# A minibinder against a Candidatus Kentron tetratricopeptide repeat protein

The starting design is an 80-residue helical minibinder that lies against a tetratricopeptide repeat-containing protein from unclassified Candidatus Kentron, possibly a single domain of it.

Target: MTIITVMSLAIITVTLSDQETANKKSLLMRLNELGSSALARGRLEIAEDYHQRALIIGKELDDEREIALSLINLGLVANFREELDKAEEYYQRAFAISERLEYKKGMARSLFGFGLLSLDRKDPASARNYWQR

Starting binder: MISEALRRFLEVAREFQAVVEAAGDDIDDDDMDEIERLFFRIGIEYGDVVTKVDDPEEKAFAKRFLAKLYREYNRADYRR

Co-folded model of the target and the binder:
Amino acid sequence: MTIITVMSLAIITVTLSDQETANKKSLLMRLNELGSSALARGRLEIAEDYHQRALIIGKELDDEREIALSLINLGLVANFREELDKAEEYYQRAFAISERLEYKKGMARSLFGFGLLSLDRKDPASARNYWQR
Amino acid sequence: MISEALRRFLEVAREFQAVVEAAGDDIDDDDMDEIERLFFRIGIEYGDVVTKVDDPEEKAFAKRFLAKLYREYNRADYRR
């Protein structure tokens, strides 16, 4: 196998890997959309499944912004399922990732989630504080 | 006859949806800041529904509608 052939195979391999990454990102985004649609219809177990599958792909890609967003979505589903300790864990993990990355949108969405959590825990003053910023 | 809190929630929700629709496919940072500000106002009015409204059907409706609005908020973000 010549050096030129080895270099050509390496280029093809990188191109295929890039296409696979793009396909996985597209699937991740679709899964989160399906999860949000399921939540809006009250299909809580289906919503959780879609968002969990998106989270797995985010971890496979090491895409920390997408990991944070999927965690926020899972937190919202957990909120709607009245699993408040689980919701808190999801929001805290998402906020920690977002803060480290200086990902303002992830931080804002996590704060919205903490507001919902506070409201469900009968602390509307805290909810209002989270939402007034 | 719906409660005052639910009416305010729906008014802010309509404003949010109108802003998202008007922004179209070219959502810039200013558009997204306004969309986010309105979404957090939706949160505040939702809190009033939960705390001030006795009718469980109105509360359940607001909760389902909040999920719909959250989906619209997420989709607006992806259109940038």
């Amino acid at each position: 196998m010549t050096i030129i052939t080895v270099m050509s195979l390496a280029i093809i391999t990188v191109t295929l890997s890039d296409q696979e990454t793009a396909n996985k990102k597209s699937l991740l985004m679709r899964l989160n959309e399906l999860g949000s649609s399921a939540l809006a219809r009250g299909r809580l177990e289906i919503a959780e499944d879609y968002h969990q599958r998106a989270l797995i792909i985010g971890k496979e890609l090491d895409d920390e912004r997408e990991i944070a967003l999927s965690l926020i979505n899972l937190g919202l589903v957990a909120n709607f399922r009245e699993e408040l300790d689980k919701a808190e864990e999801y929001y805290q993990r998402a906020f920690a990732i977002s803060e480290r990355l200086e990902y303002k949108k992830g931080m804002a969405r996590s704060l919205f989630g903490f507001g919902l959590l506070s409201l469900d825990r009968k602390d509307p003053a805290s909810a209002r504080n989270y939402w007034q910023r | 006859m719906i409660s005052e809190a639910l009416r305010r929630f729906l008014e802010v929700a309509r404003e949010f949806q109108a802003v998202v629709e008007a922004a179209g496919d070219d959502i810039d940072d200013d558009d997204m800041d306004e969309i986010e500000r309105l979404f957090f106002r939706i949160g505040i009015e939702y809190g009033d529904v939960v705390t001030k409204v006795d009718d469980p059907e109105e509360k359940a409706f607001a909760k389902r509608f909040l999920a719909k609005l959250y989906r619209e908020y997420n989709r607006a973000d992806y259109r940038r």

Binder helix 2 covers a largely hydrophobic target surface that includes Phe112, Leu119 and Trp131. Helix 3 runs from target Phe80 to a polar area around Glu33, Lys105 and Arg109. All structures and effects described here are model predictions, unverified by experiment.

Each step mutates the reference, the best design so far, and is compared with it.

## Step 1

Glutamate 36 goes to tyrosine, isoleucine 44 to valine and glycine 47 to glutamate. Originally, Glu36 grazes target Ala108, Ile44 rests on Trp131, and Gly47 skims Leu119 and Trp131.

Given these mutations, the model expects greatly diminished binding. Tyr36 meets target Ala108 and Val44 keeps Trp131. Glu47 pairs with target Arg128 but lies against Leu119, Pro124 and Trp131, where burying a charge may be costly.

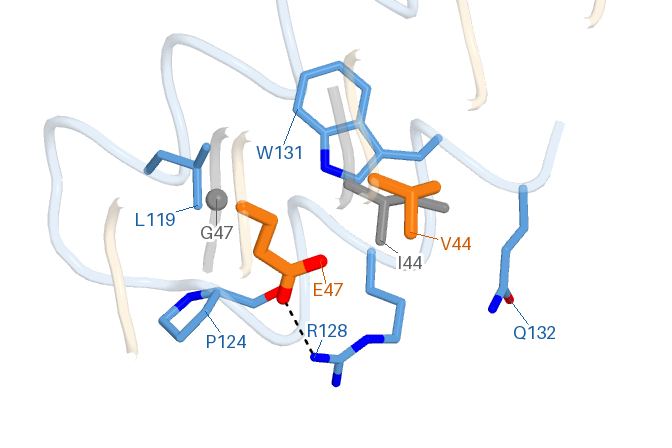
Glycine 47 to glutamate and isoleucine 44 to valine near target Leu119, Arg128 and Trp131, with old side chains gray, new ones orange and target residues blue. Here and below, any dashes link polar atoms that lie close in one sampled model; only those that persist from model to model count as bonds in the text.

## Step 2

Glutamate 11 goes to alanine, arginine 71 to histidine and tyrosine 73 to phenylalanine. Glu11 has no lasting target contact, Arg71 pairs with target Glu33 beside Ser36 and Ser37, and Tyr73 leans on Arg109.

When you put these in, predicted affinity holds. His71 hydrogen-bonds to target Ser36, and Phe73 stays on Arg109. Binder Arg75 takes up the salt bridge to target Glu33, perhaps compensating.

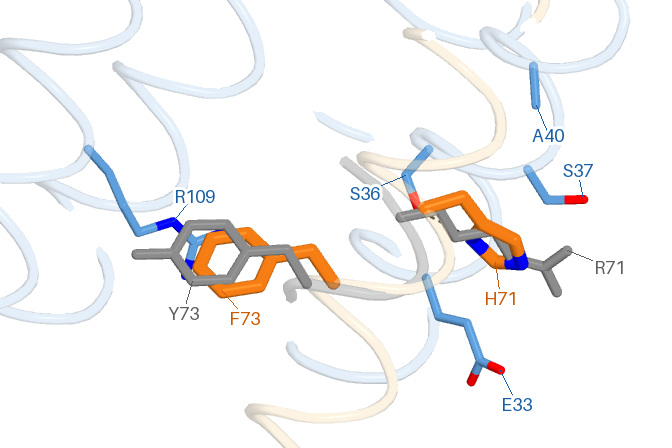
Arginine 71 to histidine and tyrosine 73 to phenylalanine, with target Glu33, Ser36 and Arg109.

## Step 3

Glutamate 36 goes to glutamine, arginine 71 to asparagine and aspartate 77 to arginine. Glu36 brushes target Ala108, Arg71 pairs with Glu33, and Asp77 bridges to Lys105 and Arg109.

What happens to modelled binding is that it goes down. Asn71 loses the salt bridge. Arg77 finds target Glu66 but brings positive charge close to Lys105, a plausible penalty.

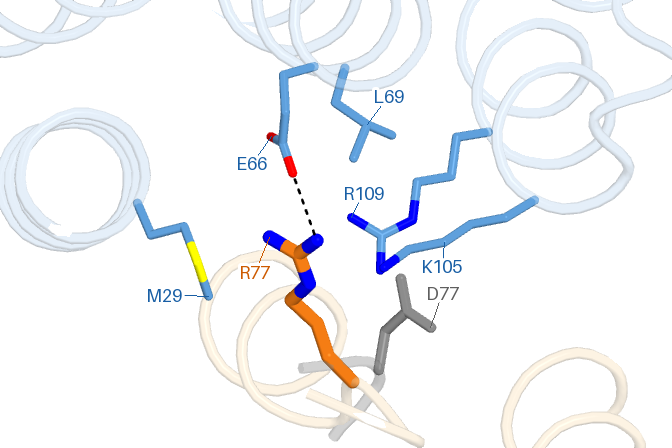
Aspartate 77 to arginine, with target Glu66, Leu69 and Lys105.

## Step 4

Phenylalanine 40 goes to leucine, lysine 63 to asparagine and arginine 64 to glutamine. Phe40 sits against target Ala108, Phe112 and Trp131, Lys63 lies on Phe80, and Arg64 skims Ala40.

The predicted verdict on this variant is strongly destabilizing for binding. The model cannot place the binder reliably. Losing an aromatic ring from the hydrophobic patch is one possible cause, though the mutations cannot be separated.

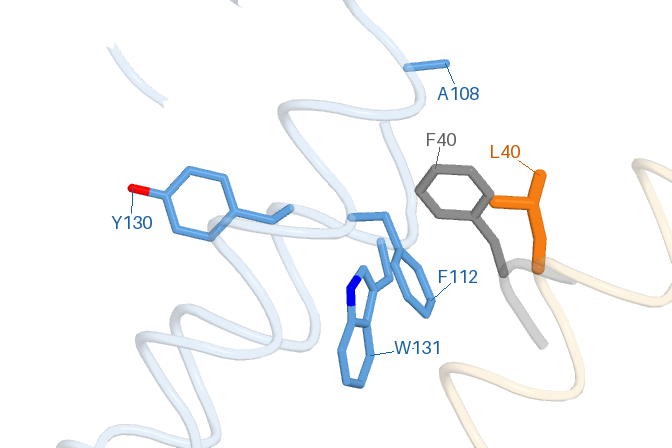
Phenylalanine 40 to leucine, with target Ala108, Phe112 and Trp131.

## Step 5

Methionine 32, in slight contact with target Lys105, goes to tyrosine.

After this mutation, the binder is predicted to bind tighter, and the variant becomes the reference. Tyr32 only brushes target Lys105 and Arg109, while binder Asp77 lets go of Arg109. An aromatic ring can suit such cationic neighbours, but these contacts hardly explain the gain.

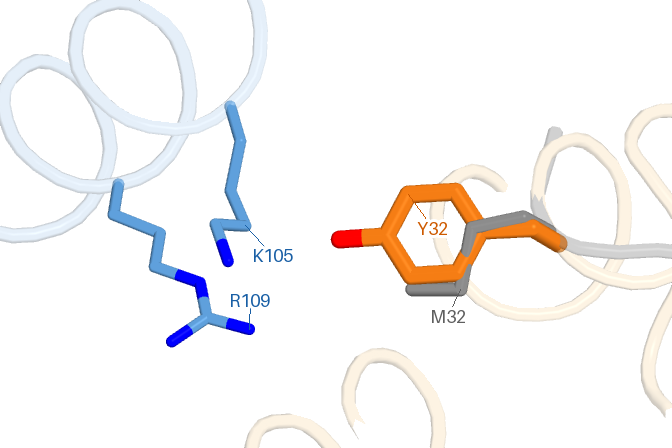
Methionine 32 to tyrosine, with target Lys105 and Arg109.

## Step 6

Glutamate 36 goes to aspartate, arginine 64 to histidine and aspartate 77 to asparagine. In this reference, Glu36 pairs with target Arg133 and Asp77 with Lys105, while Arg64 grazes Ala40.

Given these mutations, the model expects diminished binding. His64 hydrogen-bonds to the backbone of target Ala40, but both salt bridges vanish. Asp36 is probably too short to reach, and Asn77, now on target Arg109, is uncharged.

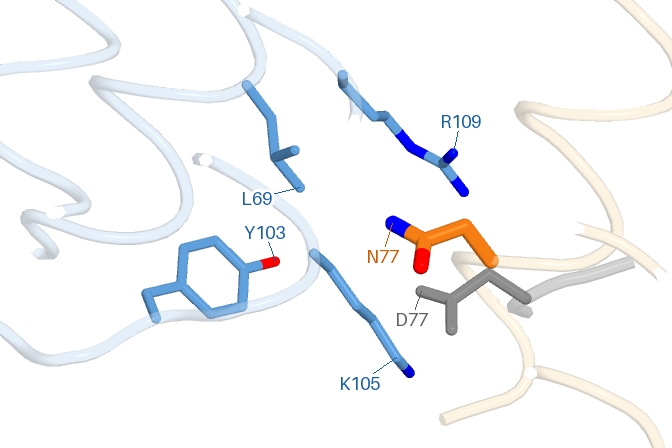
Aspartate 77 to asparagine, with target Lys105 and Arg109.

## Step 7

Tyrosine 70 goes to asparagine, asparagine 74 to valine and arginine 75 to lysine. Tyr70 covers target Leu76 and hydrogen-bonds to Asn73, Asn74 bonds to Arg109, and Arg75 rests on Glu33.

When you put these in, computed affinity is about the same. Asn70 keeps target Leu76, Val74 makes only glancing contacts, and Lys75 has no steady partner. The lost hydrogen bonds may add little, since water competes for such groups.

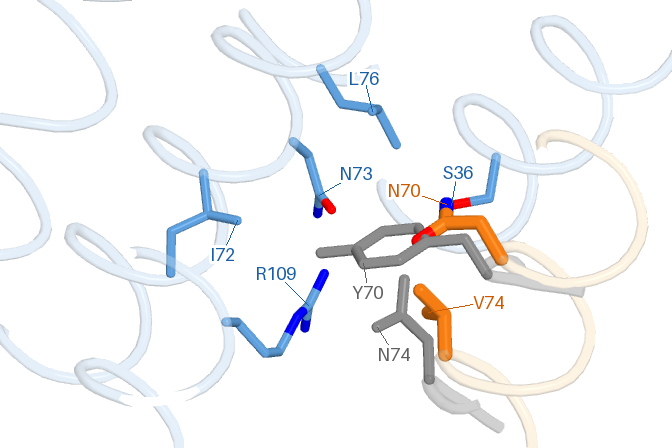
Tyrosine 70 to asparagine and asparagine 74 to valine, with target Asn73, Leu76 and Arg109.

## Step 8

Tyrosine 46, which lies across target Leu116 and Leu119, goes to glutamine.

What happens to predicted binding is that it drops. Gln46 only skims those leucines and target Trp131. A flexible polar side chain presumably covers this hydrophobic surface less well than a broad ring.

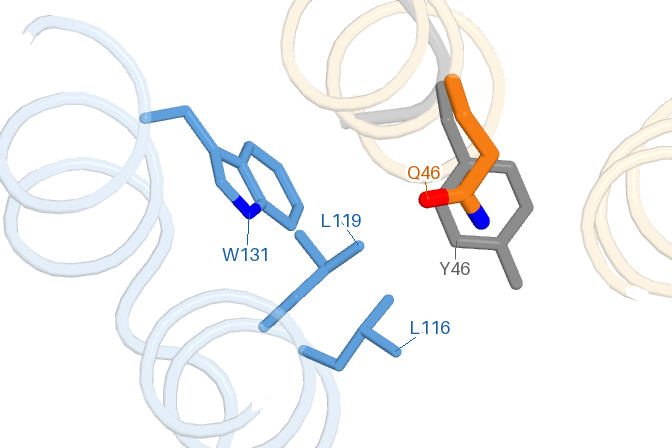
Tyrosine 46 to glutamine, with target Leu116, Leu119 and Trp131.

## Step 9

Isoleucine 44 goes to tryptophan, leucine 66 to asparagine and aspartate 77 to glutamine. Ile44 contacts target Trp131 and Gln132, Leu66 brushes Phe112 and Leu116, and Asp77 pairs with Lys105.

The computed verdict is severely destabilizing for binding, with no dependable bound structure. Trp44 may crowd the target, or Asn66 may be too polar for its surroundings, but neither is tested alone.

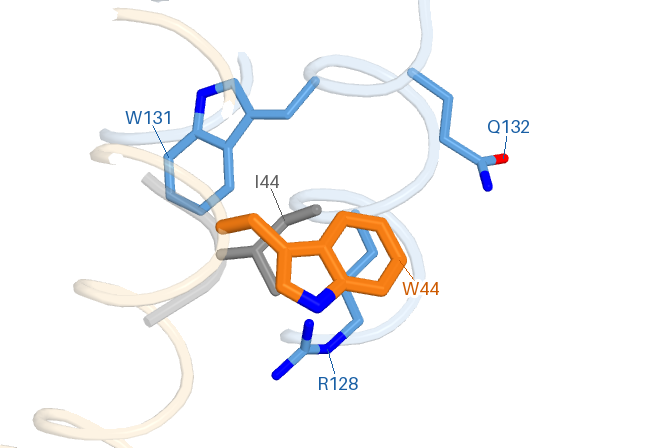
Isoleucine 44 to tryptophan, with target Arg128, Trp131 and Gln132.

## Step 10

Lysine 63 goes to arginine, arginine 71 to histidine and arginine 75 to leucine. Lys63 lies on target Phe80, Arg71 pairs with Glu33, and Arg75 leans on that same glutamate.

After these mutations, the binder is expected to bind as before. Arg63 adds a salt bridge to target Asp120 and a hydrogen bond to the Asn79 backbone. His71 trades its salt bridge for hydrogen bonds to target Ser36 and Ser37, and Leu75 stays on Glu33. Gains and losses may cancel.

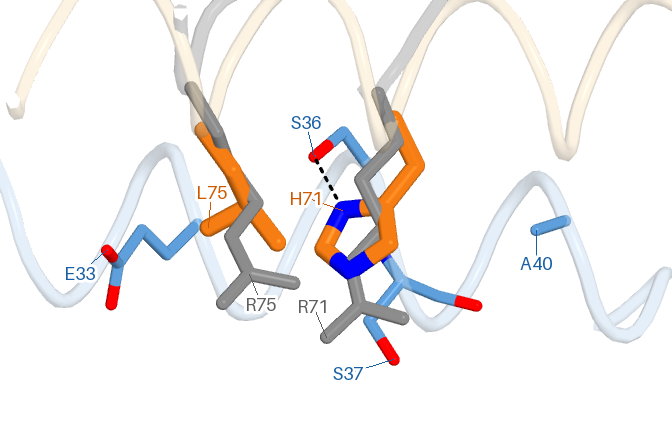
Arginine 71 to histidine and arginine 75 to leucine, with target Glu33, Ser36 and Ser37.

## Step 11

Glutamate 36, the partner of target Arg133, goes to methionine.

Given this mutation, the model expects weaker binding. Met36 settles on target Ala108, which apparently does not repay the lost charge pairing. Together with the aspartate variant, this suggests that both charge and reach matter here.

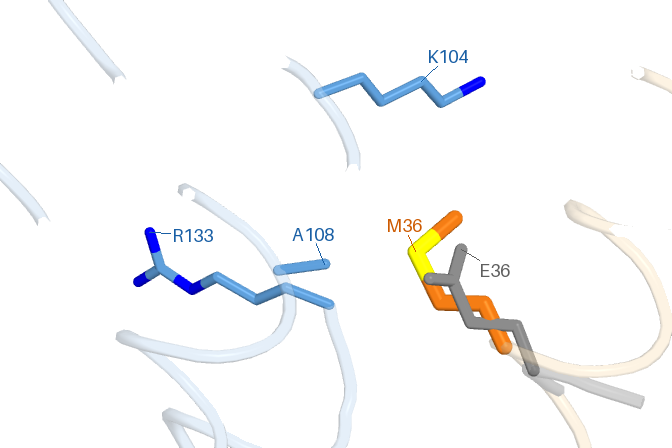
Glutamate 36 to methionine, with target Ala108 and Arg133.

## Step 12

Leucine 66 goes to phenylalanine, tyrosine 73 to proline and asparagine 74 to aspartate. Leu66 grazes target Phe112 and Leu116, while Tyr73 rests on Arg109 and Asn74 hydrogen-bonds to it.

When you put these in, predicted affinity falls sharply, and the model finds no convincing placement. Proline lacks the backbone hydrogen that a helix needs and may distort binder helix 3, though the other mutations could contribute.

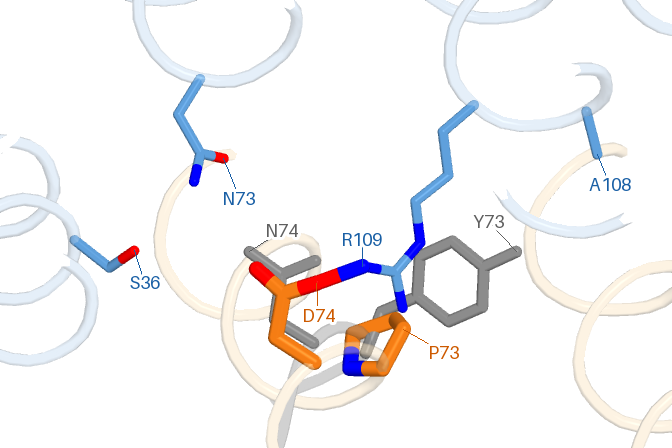
Tyrosine 73 to proline and asparagine 74 to aspartate, with target Ser36, Asn73 and Arg109.

## Step 13

Phenylalanine 40 goes to serine, valine 50 to isoleucine and tyrosine 70 to phenylalanine. Phe40 contacts target Ala108, Phe112, Trp131 and Arg133, Val50 touches Leu119, and Tyr70 meets Asn73 and Leu76.

What happens to modelled binding is that it declines. Ile50 keeps target Leu119, and Phe70 spreads over Ile72, Leu76 and Phe112. Ser40 offers only a hydrogen bond to the target's Trp131 backbone, so losing the ring at 40 is again a suspect.

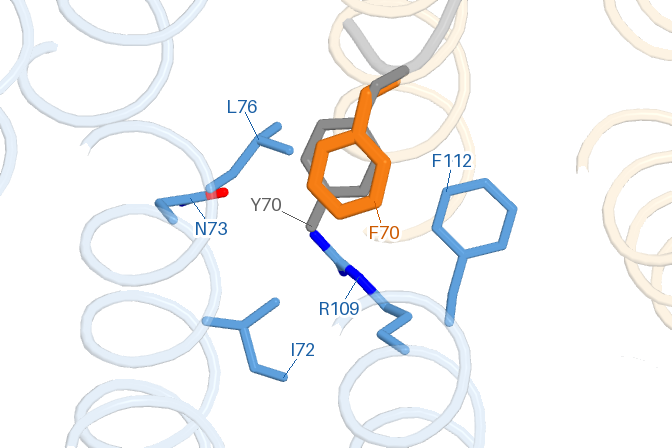
Tyrosine 70 to phenylalanine, with target Ile72, Leu76 and Phe112.

## Step 14

Tyrosine 32 goes to phenylalanine, glutamate 36 to glutamine and arginine 75 to aspartate. Tyr32 brushes target Lys105 and Arg109, Glu36 pairs with Arg133, and Arg75 rests on Glu33.

The predicted verdict is destabilizing for binding. Phe32 has no lasting contact, Gln36 gives up the salt bridge, and Asp75 puts negative charge beside target Glu33. Any of these could be responsible.

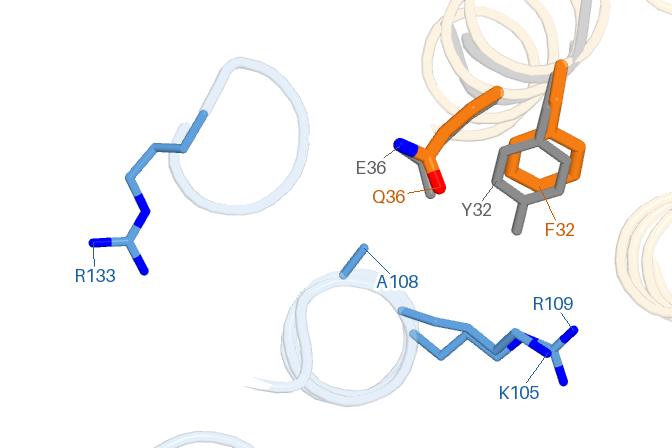
Tyrosine 32 to phenylalanine and glutamate 36 to glutamine, with target Lys105, Arg109 and Arg133.

## Step 15

Glycine 47 goes to leucine, lysine 63 to arginine and aspartate 77 to leucine. Gly47 skims target Leu119 and Trp131, Lys63 lies on Phe80, and Asp77 pairs with Lys105.

After these mutations, the binder is predicted to bind tighter, and this variant becomes the reference. Leu47 nestles among target Leu119, Pro124, Ala127, Arg128 and Trp131. Arg63 again reaches target Asn79 and Asp120, while Leu77 lies against Leu69, Lys105 and Arg109. Added nonpolar packing is a likely reason, given the charged or polar replacements tried at 47 and 77, but no mutation is isolated.

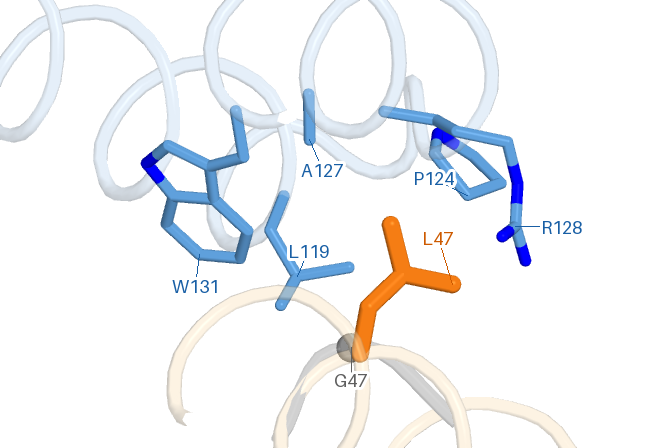
Glycine 47 to leucine, with target Leu119, Pro124, Ala127, Arg128 and Trp131.

## Step 16

Isoleucine 44, now against target Arg128, Trp131 and Gln132, goes to valine.

Given this mutation, the model expects essentially unaltered binding, so the reference stays. Val44 keeps only target Trp131, suggesting that the other contacts add little.

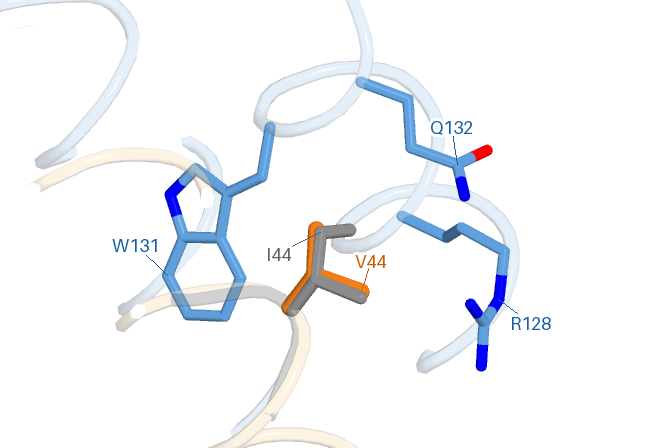
Isoleucine 44 to valine, with target Arg128, Trp131 and Gln132.

## The final design

The best design comes from step 15 and carries Tyr32, Leu47, Arg63 and Leu77. It is predicted to bind far better than the start, with a confidently modelled interface in which Tyr32 now packs on target Lys105 and hydrogen-bonds to Arg109.

Final binder: MISEALRRFLEVAREFQAVVEAAGDDIDDDDYDEIERLFFRIGIEYLDVVTKVDDPEEKAFARRFLAKLYREYNRALYRR

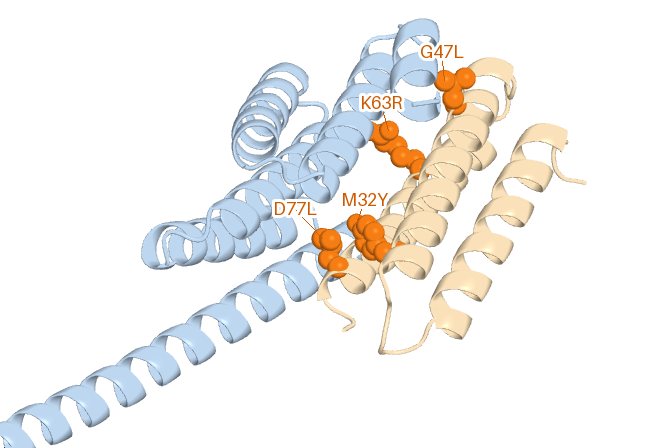
The final complex, with the target pale blue, the binder pale orange and side chains that differ from the start as orange spheres.

## What the target wants

The predictions favor hydrophobic cover from binder helix 2 over target Phe112, Leu119 and Trp131: phenylalanines at 39 and 40, tyrosine at 46, leucine at 47, and isoleucine or valine at 44. They also favor tyrosine at 32 and glutamate at 36, although the latter's salt bridge is not among the final contacts.

On helix 3, the preferred combination has arginine at 63, facing target Asp120, and leucine at 77, beside target Leu69. Binder positions 70, 71, 74 and 75 appear more tolerant.

The predictions disfavor glutamine at binder position 46 and methionine at 36. With less certainty, because these came with other mutations, they argue against shrinking Phe40, tryptophan at 44, glutamate at 47, proline at 73, and like charges next to target Glu33 or Lys105.